Redesigning a minibinder against a bacterial isoaspartyl peptidase/L-asparaginase

Target sequence: MSMAIIVHGGAGTITSDRAEIVQAGCRDAALIGWRILENGGSALDAVEAAVRALEDNPNYNAGRGACLTADGRIELDAGIMNGEKLNVGAVACVEYIKNPISLARKVMESPHVLLVGRGAQEFAREQGIPQCSFGDLLTERQYKRWKEAQSAGVETEEEPRYHRREVNRGSPREERHGTVGAVAVDTSGVLAAATSTGGIFNQYPGRVGDTPLVGCGFYADENAAVSCTGQGEDFARLLMAKRTADFVASGVSARDAAEAAIALLGARTGGTGGLIVVDRPGNVGFAWNSENMAHAYMTEGLDEPISGV

Starting binder, 75 residues: SDDDYEELMEEFEEILENEEEYGDDFEEVLKEFLEEVEENEGLTNDQKHELTFQIYHAIDRYKLLKKEEEEEDDQ

A model of the two together, with the target as the first chain:
Amino acid sequence: MSMAIIVHGGAGTITSDRAEIVQAGCRDAALIGWRILENGGSALDAVEAAVRALEDNPNYNAGRGACLTADGRIELDAGIMNGEKLNVGAVACVEYIKNPISLARKVMESPHVLLVGRGAQEFAREQGIPQCSFGDLLTERQYKRWKEAQSAGVETEEEPRYHRREVNRGSPREERHGTVGAVAVDTSGVLAAATSTGGIFNQYPGRVGDTPLVGCGFYADENAAVSCTGQGEDFARLLMAKRTADFVASGVSARDAAEAAIALLGARTGGTGGLIVVDRPGNVGFAWNSENMAHAYMTEGLDEPISGV
Amino acid sequence: SDDDYEELMEEFEEILENEEEYGDDFEEVLKEFLEEVEENEGLTNDQKHELTFQIYHAIDRYKLLKKEEEEEDDQ
């Protein structure tokens, strides 16, 4: 069976001075997952490990490095799926969790599908997932972005800045969106998908996009595994991950399925984003209609990951 | 606890009041204090959040003022 893994670091605009650092992080994450596959590990373990590496990297909007909500908090979402038996786990609006993707894995191993907020955080404690501090997640870059957005919105002293909402007005900016994800197929032909995010910059507290919604931001079955990034409400409205997997199931190549899905996103919603897909034979596909999408992949025959933005 | 939070806030305010005495070490002093806050077992997550936010603000303010001083010296 042919193994493959592809990761993404999010769709948006990536300035030239950041292009290499985000590609390097994606190559490192792809290689971490690839080493697991090479050693006979599962696709599920590979995508979890790859996404954890991206969550730990402060250059991505997931885990450490996540953007802030309008009221200055970090609320994290993640979803993971094993395509063999359609086992799925997800979390949303969790705070003080370093690796939400691993908490989502614990949810998958429970009777639950999606746990949110305080309940998900209590579940984390019960499952032995340690809490972290806000400072473990916050970066100077994301603090400054948030601080500047509060100042830019206050031209009078009449309303509190932190309660003002600027949401989903069309074109995303690199700093407004960001997500990490991984999809893989192992030597047994089992597919898995994982997606993790800090949400959108300056979001309404409690806002959830596609990331933890099975079939929207992530999906895996016997035909394909898909992970998405972009204007999450549009991905959710279109069930984009499931739809992409169904294109593959109908005989469309991984490449053509990714391209068709992104064309549909643009045509139906005017929205921007991207996605990655892997099929059961080990073919990778990826597409985006944003300016960039950081990505990297390993397939059999490669000596090192191939990356791009 | 509220007592632990108040004690650390007093320590933070003292650090801020002595900025000139620390001079070029001020940023490192704030970073060391941030580690103390993160490791404090007596603080709730919300109390750690509040202190972390204020420490980041102080670091950002210091970097802005230091950049302005460097521009003046280059004149």

The site on this isoaspartyl peptidase/L-asparaginase combined loops and helices. Target residues Leu68, Phe134, Leu138, Tyr143 and Trp146 offered hydrophobic surface, while Arg73, Tyr96, Asp136, Glu140, Lys144, Lys147 and Glu148 offered polar and charged groups. The binder met the site mainly with helix 3, from Asn45 to Lys63, and more lightly with helix 2. All structures and outcomes here were computed, and none was tested by experiment.

Each round altered the template, meaning the best design so far, and its changes were carried forward only if they improved on it.

Round 1. The thing to know about His49Tyr, Tyr56Arg and His57Ile is that together they were predicted to weaken the interaction. In the template, these helix 3 residues hydrogen-bonded to the target's Gly72 backbone, Leu138 backbone and Lys147, respectively. The variant could not be placed reliably on the target, so its contacts were unknown, and no single change could be blamed. The starting design remained the template.

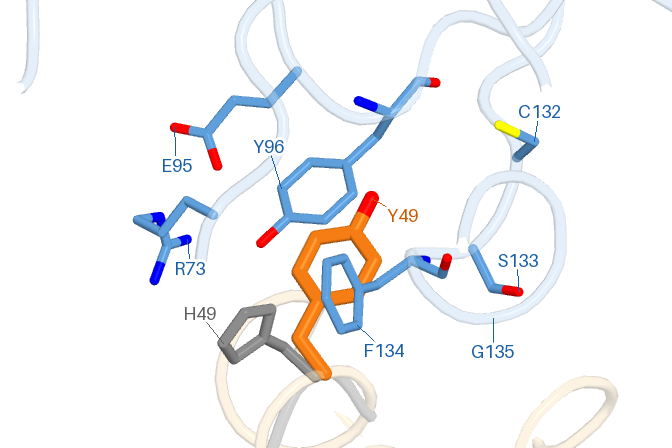
His49Tyr near target Arg73, Tyr96 and Phe134, with the variant laid onto the template's pose, the old side chain gray, the new one orange and target residues blue. These views use one predicted model apiece and draw its polar contacts as dashes; the text goes by what most predictions agree on, which may be fewer bonds.

Round 2. The variant with Glu27Leu and Lys31His was modelled as affinity-neutral and was not kept. On binder helix 2, Glu27 had sat near the like-charged target Glu140, which Lys31 only grazed. Neither replacement made a lasting contact, and removing the apparent repulsion brought no net benefit in this pairing.

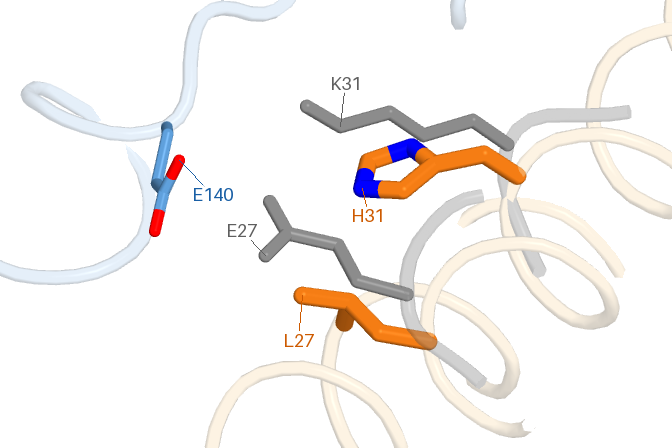
Glu27Leu and Lys31His, shown with target Glu140.

Round 3. In the presence of His49Leu, predicted binding appeared diminished, and the template stood. The binder's histidine had rested against target Phe134 while hydrogen-bonding to the backbone of Gly72. A leucine side chain can pack but cannot form that bond, which may explain the loss, although the variant gave no dependable pose to confirm it.

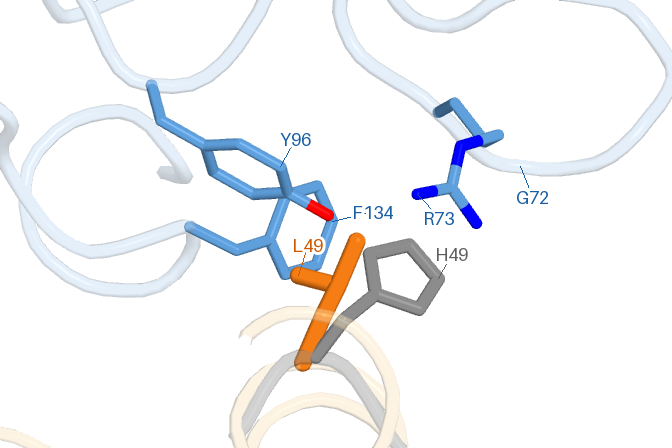
His49Leu laid onto the template's pose, with target Gly72, Arg73, Tyr96 and Phe134.

Round 4. Tyr56Phe and Asp60Tyr together were predicted to strengthen the interaction, and both entered the template. On helix 3, Phe56 gave up the hydrogen bond to the target's Leu138 backbone but still lay against Leu138, Thr139, Glu140 and Tyr143. Binder Tyr60 traded a salt bridge with target Lys144 for packing against Tyr143, Lys144 and Lys147, and binder Lys31 gained a salt bridge to target Glu140. Lysine's long hydrocarbon stem can support an aromatic ring, so broader packing plausibly helped, though neither change was tested alone.

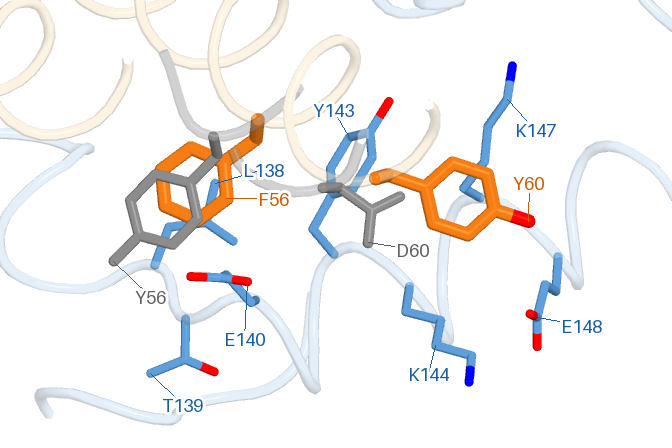
Tyr56Phe and Asp60Tyr among target Leu138, Glu140, Tyr143, Lys144 and Lys147.

Round 5. The Glu27Ser and Arg61Glu variant was computed to be affinity-neutral, leaving the template unchanged. Binder Ser27 removed the negative charge near target Glu140 without making a stable contact, and position 61 on helix 3 had no steady partner with either charge. As in round 2, the repulsion at position 27 seemed to cost little.

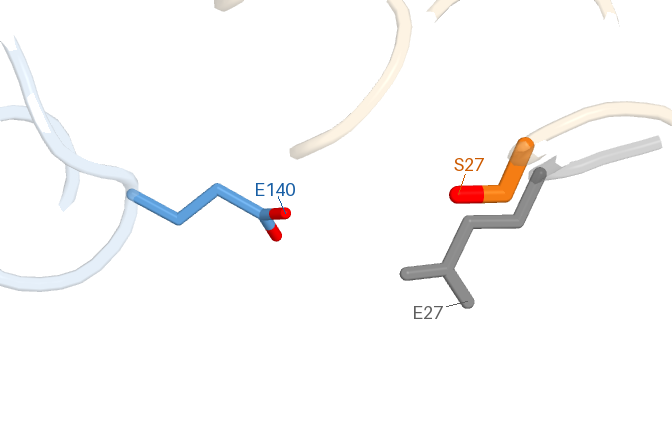
Glu27Ser, shown with target Glu140.

Round 6. With Glu38His, Glu50Phe and Arg61Glu, modelled binding appeared diminished, so all three were dropped. His38 on binder helix 2 kept the contact with target Gly135, added a hydrogen bond to its backbone and removed a like charge near Asp136. Binder positions 50 and 61 had no persistent target contact before or after. The contacts did not explain the loss.

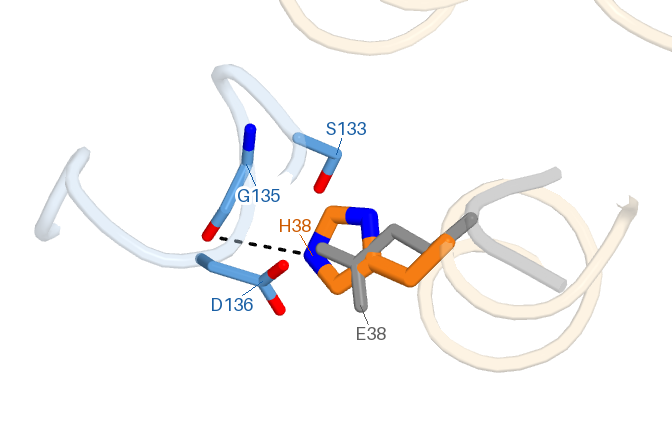
Glu38His beside target Ser133, Gly135 and Asp136.

Round 7. The thing to know about Arg61Ile is that it was predicted to leave the interaction much as it was. Neither arginine nor isoleucine at this binder position engaged the target consistently, so a hydrophobic side chain presumably had nothing to add. The template kept Arg61.

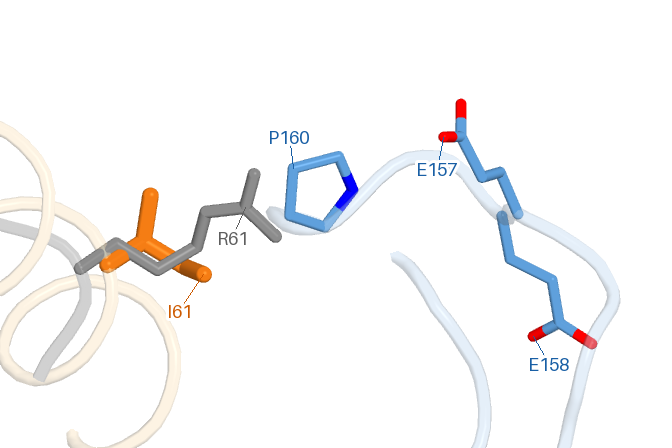
Arg61Ile, shown with target Glu157, Glu158 and Pro160.

Round 8. The pairing of Phe53Met and Lys63Arg was affinity-neutral in the prediction and was not adopted. On helix 3, Met53 retained the ring's contacts with target Leu68, Phe134, Tyr143 and Trp146 but not those with Gly72 and Leu138. Binder Arg63 preserved the salt bridge to target Glu140. Elsewhere, binder His49 came against target Arg73, and binder Phe56 lost touch with target Thr139. A neutral pair can mean either two harmless changes or two that cancel.

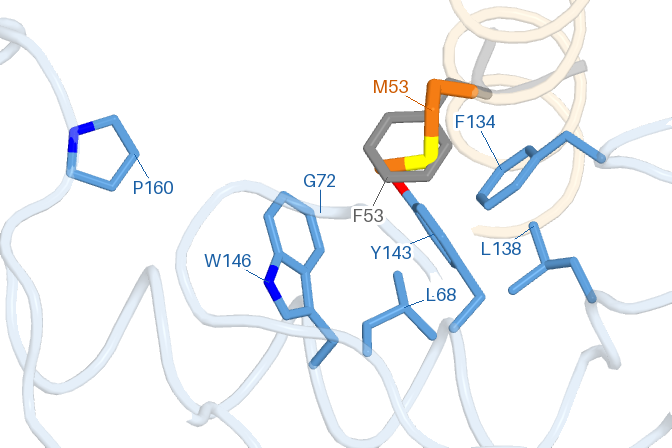
Phe53Met among target Leu68, Gly72, Phe134, Leu138, Tyr143 and Trp146.

Round 9. In the presence of Phe53Met alone, predicted binding appeared enhanced, and this became the template. Methionine again touched target Leu68, Phe134, Tyr143 and Trp146 while releasing Gly72 and Leu138. Its flexible chain may have fitted this hydrophobic patch more comfortably than a rigid ring, despite touching less of it. The comparison also suggested that Lys63Arg had offset the benefit in round 8.

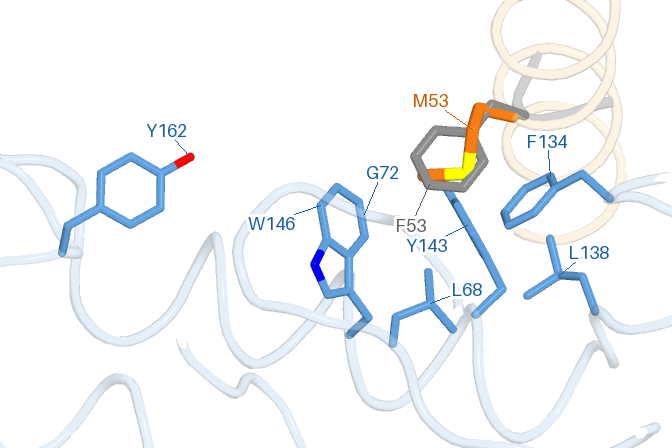
Phe53Met, shown with target Leu68, Phe134, Tyr143, Trp146 and Tyr162.

Round 10. His49Asn and Lys63Phe together were predicted to weaken the interaction greatly, and were discarded. Binder His49 had contacted target Gly72, Arg73 and Phe134, whereas Asn49 lay against Tyr96 instead. Binder Phe63 lost the salt bridge to target Glu140 and found no steady substitute, and the binder adopted a different pose. Removing polar anchors at both ends of the helix's binding face may have let it shift, but their separate roles were unresolved.

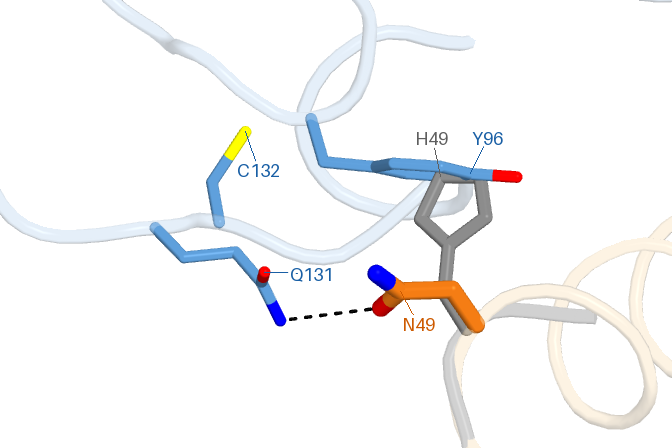
His49Asn near target Tyr96, Gln131 and Cys132, with the old binder laid onto the new pose.

Round 11. Asn45Trp was modelled as a strongly affinity-reducing change and was rejected. Early in binder helix 3, Asn45 had leaned on target Tyr96. Tryptophan touched Tyr96, Arg125 and Gln131 and hydrogen-bonded to Gln131, but with the binder in another pose. The bulky ring probably did not fit the original arrangement, a reminder that one residue can gain contacts while the whole interface suffers.

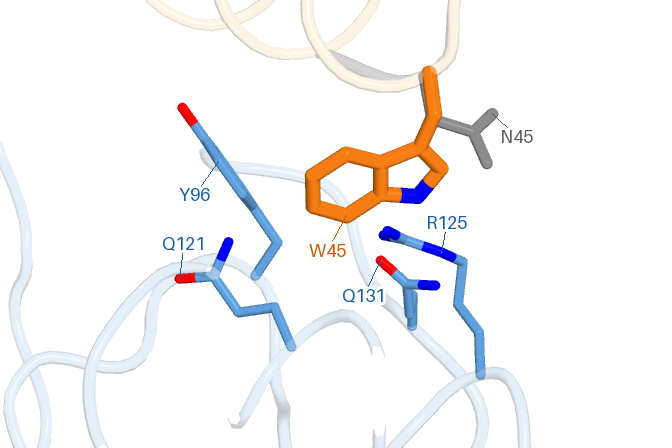
Asn45Trp near target Tyr96, Arg125 and Gln131, with the old binder laid onto the new pose.

Round 12. With Glu38Arg, Met53Gln and Phe56Tyr, computed binding appeared sharply diminished, and the template stood. Binder Arg38 formed a salt bridge with target Asp136, and binder Tyr56 regained its bond to the target's Leu138 backbone. Binder Gln53 bonded to the target's Gly72 backbone and still touched Phe134, but lost Leu68, Tyr143 and Trp146. Binder His57 also lost a hydrogen bond to target Tyr143. A polar amide in the hydrophobic patch was a likely cause, though it was not isolated.

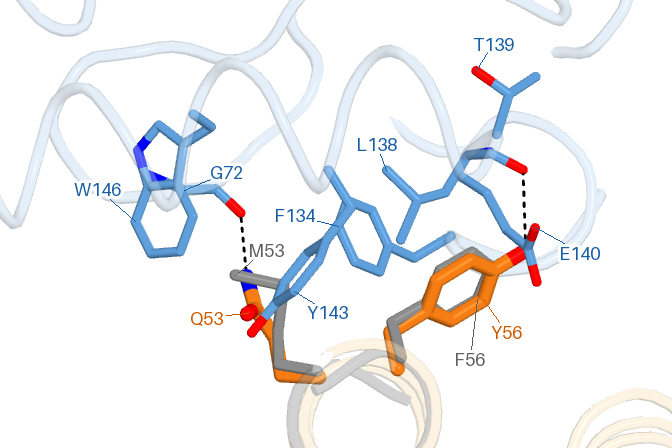
Met53Gln and Phe56Tyr among target Gly72, Phe134, Leu138, Tyr143 and Trp146.

Round 13. The thing to know about Phe56Leu is that it was predicted to weaken the interaction. Where the binder's ring had spanned target Leu138, Thr139, Glu140 and Tyr143, leucine reached only Tyr143. Polar contacts also rearranged: binder Lys31 lost its salt bridge to target Glu140, while binder Asp46 and His57 gained hydrogen bonds to target Tyr96 and Lys147, respectively. Hydrophobicity apparently could not replace the ring's reach, and Phe56 stayed.

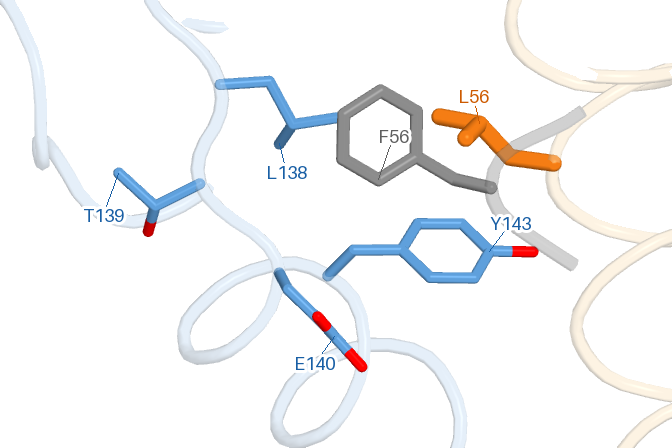
Phe56Leu beside target Leu138, Thr139, Glu140 and Tyr143.

Round 14. The Glu38Arg, Asn45Pro and Phe56Ser variant was strongly affinity-reducing in the model and was set aside. Binder Arg38 again paired with target Asp136, and binder Pro45 still touched target Tyr96, but the small Ser56 met only target Tyr143. Lost packing at position 56 would agree with round 13, although the other changes may have contributed.

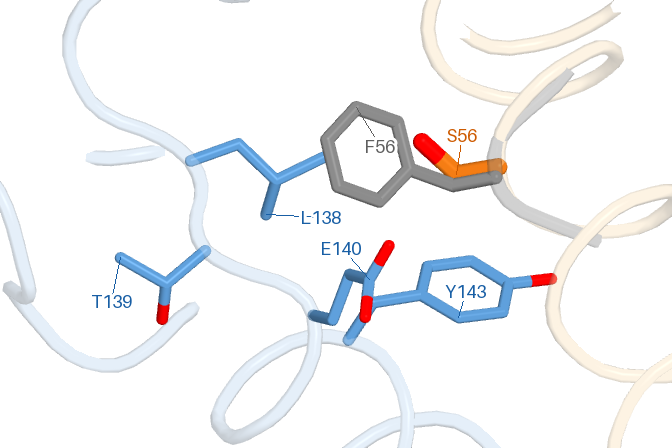
Phe56Ser beside target Leu138, Thr139, Glu140 and Tyr143.

Round 15. In the presence of Tyr60Phe, predicted binding appeared diminished. The binder's ring still lay against target Tyr143, Lys144 and Lys147, but the hydrogen bond that Tyr60 made to target Glu148 in the current template was gone. Because the two residues differ only by a hydroxyl, this was fairly direct evidence that the bond mattered. The template kept Tyr60.

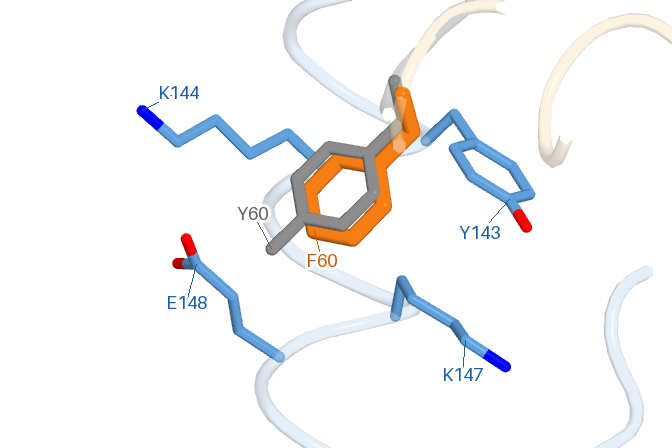
Tyr60Phe among target Tyr143, Lys144, Lys147 and Glu148.

Round 16. Glu39Arg, Asn45Gln and Asp46Glu together were predicted to strengthen the interaction, and all joined the template. Binder Gln45 stayed against target Tyr96 and added a hydrogen bond to the backbone of Cys132, while binder Glu46 maintained the salt bridge to target Arg73. Each was one methylene longer than its predecessor, which may have eased the reach to these loops. Position 39 on helix 2 had no regular target contact before or after, but the credit could not be divided.

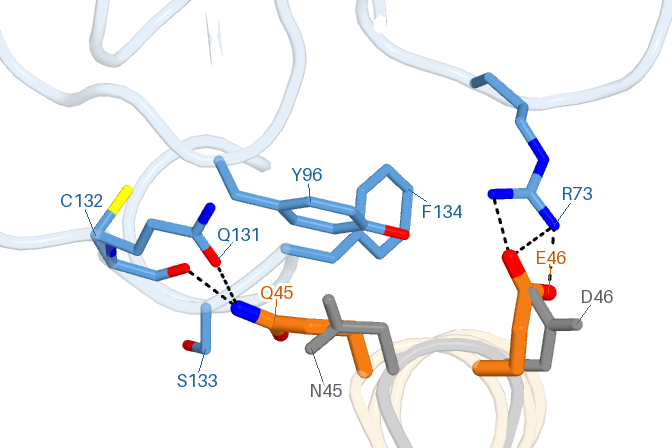
Asn45Gln and Asp46Glu near target Arg73, Tyr96, Gln131 and Cys132.

Round 17. Glu38Asn was modelled as an affinity-enhancing change and was kept. Binder Asn38 lay against target Ser133 and Gly135 without placing a negative charge beside Asp136, and binder His49 picked up contact with target Arg73. Relief of repulsion by a compact, neutral side chain was a plausible reason. Histidine and arginine had also removed the acid, but only in poorer variants where other changes obscured their effects.

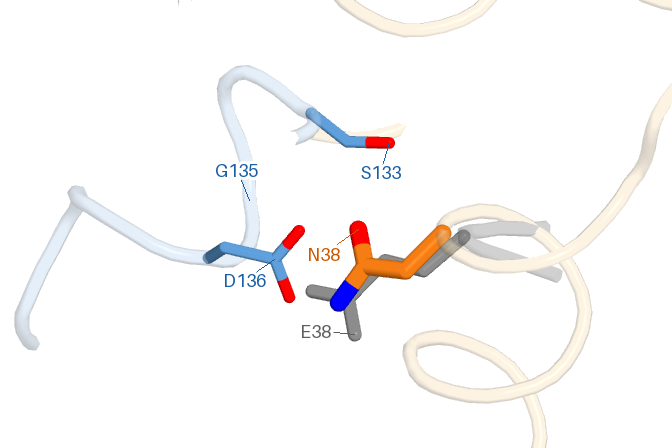
Glu38Asn beside target Ser133, Gly135 and Asp136.

The round 17 design was the best overall, predicted to be far better than the start and with a confidently modelled interface. It carried Glu38Asn, Glu39Arg, Asn45Gln, Asp46Glu, Phe53Met, Tyr56Phe and Asp60Tyr.

Final binder: SDDDYEELMEEFEEILENEEEYGDDFEEVLKEFLEEVNRNEGLTQEQKHELTMQIFHAIYRYKLLKKEEEEEDDQ

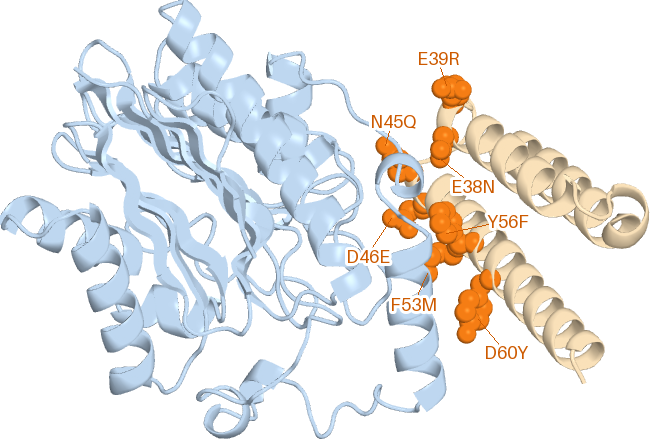
The final complex, with the target pale blue, the binder pale orange and the side chains that differ from the start as orange spheres.

For this target, the predictions favored an interface carried by binder helix 3. At its center they preferred flexible, hydrophobic methionine at 53 against target Phe134, Tyr143 and Trp146, an aromatic ring at 56 spanning target Leu138 to Tyr143, and tyrosine at 60 with its hydroxyl reaching target Glu148. They also favored keeping histidine at 49, bonded to the target's Gly72 backbone.

Around that center, the favored binder was polar. It placed glutamine at 45 by target Tyr96, Gln131 and Cys132, an acid at 46 opposite target Arg73, lysines at 31 and 63 opposite target Glu140, and neutral asparagine at 38 by target Ser133 and Gly135. Of these, only the choice at 38 was tested alone. Binder positions 27 and 61 seemed to matter little.

The predictions argued against replacing the binder's His49, shrinking Phe56, removing the Tyr60 hydroxyl or putting tryptophan at 45, and less certainly against a polar residue at 53. New salt bridges and hydrogen bonds did not rescue variants that had lost the central packing.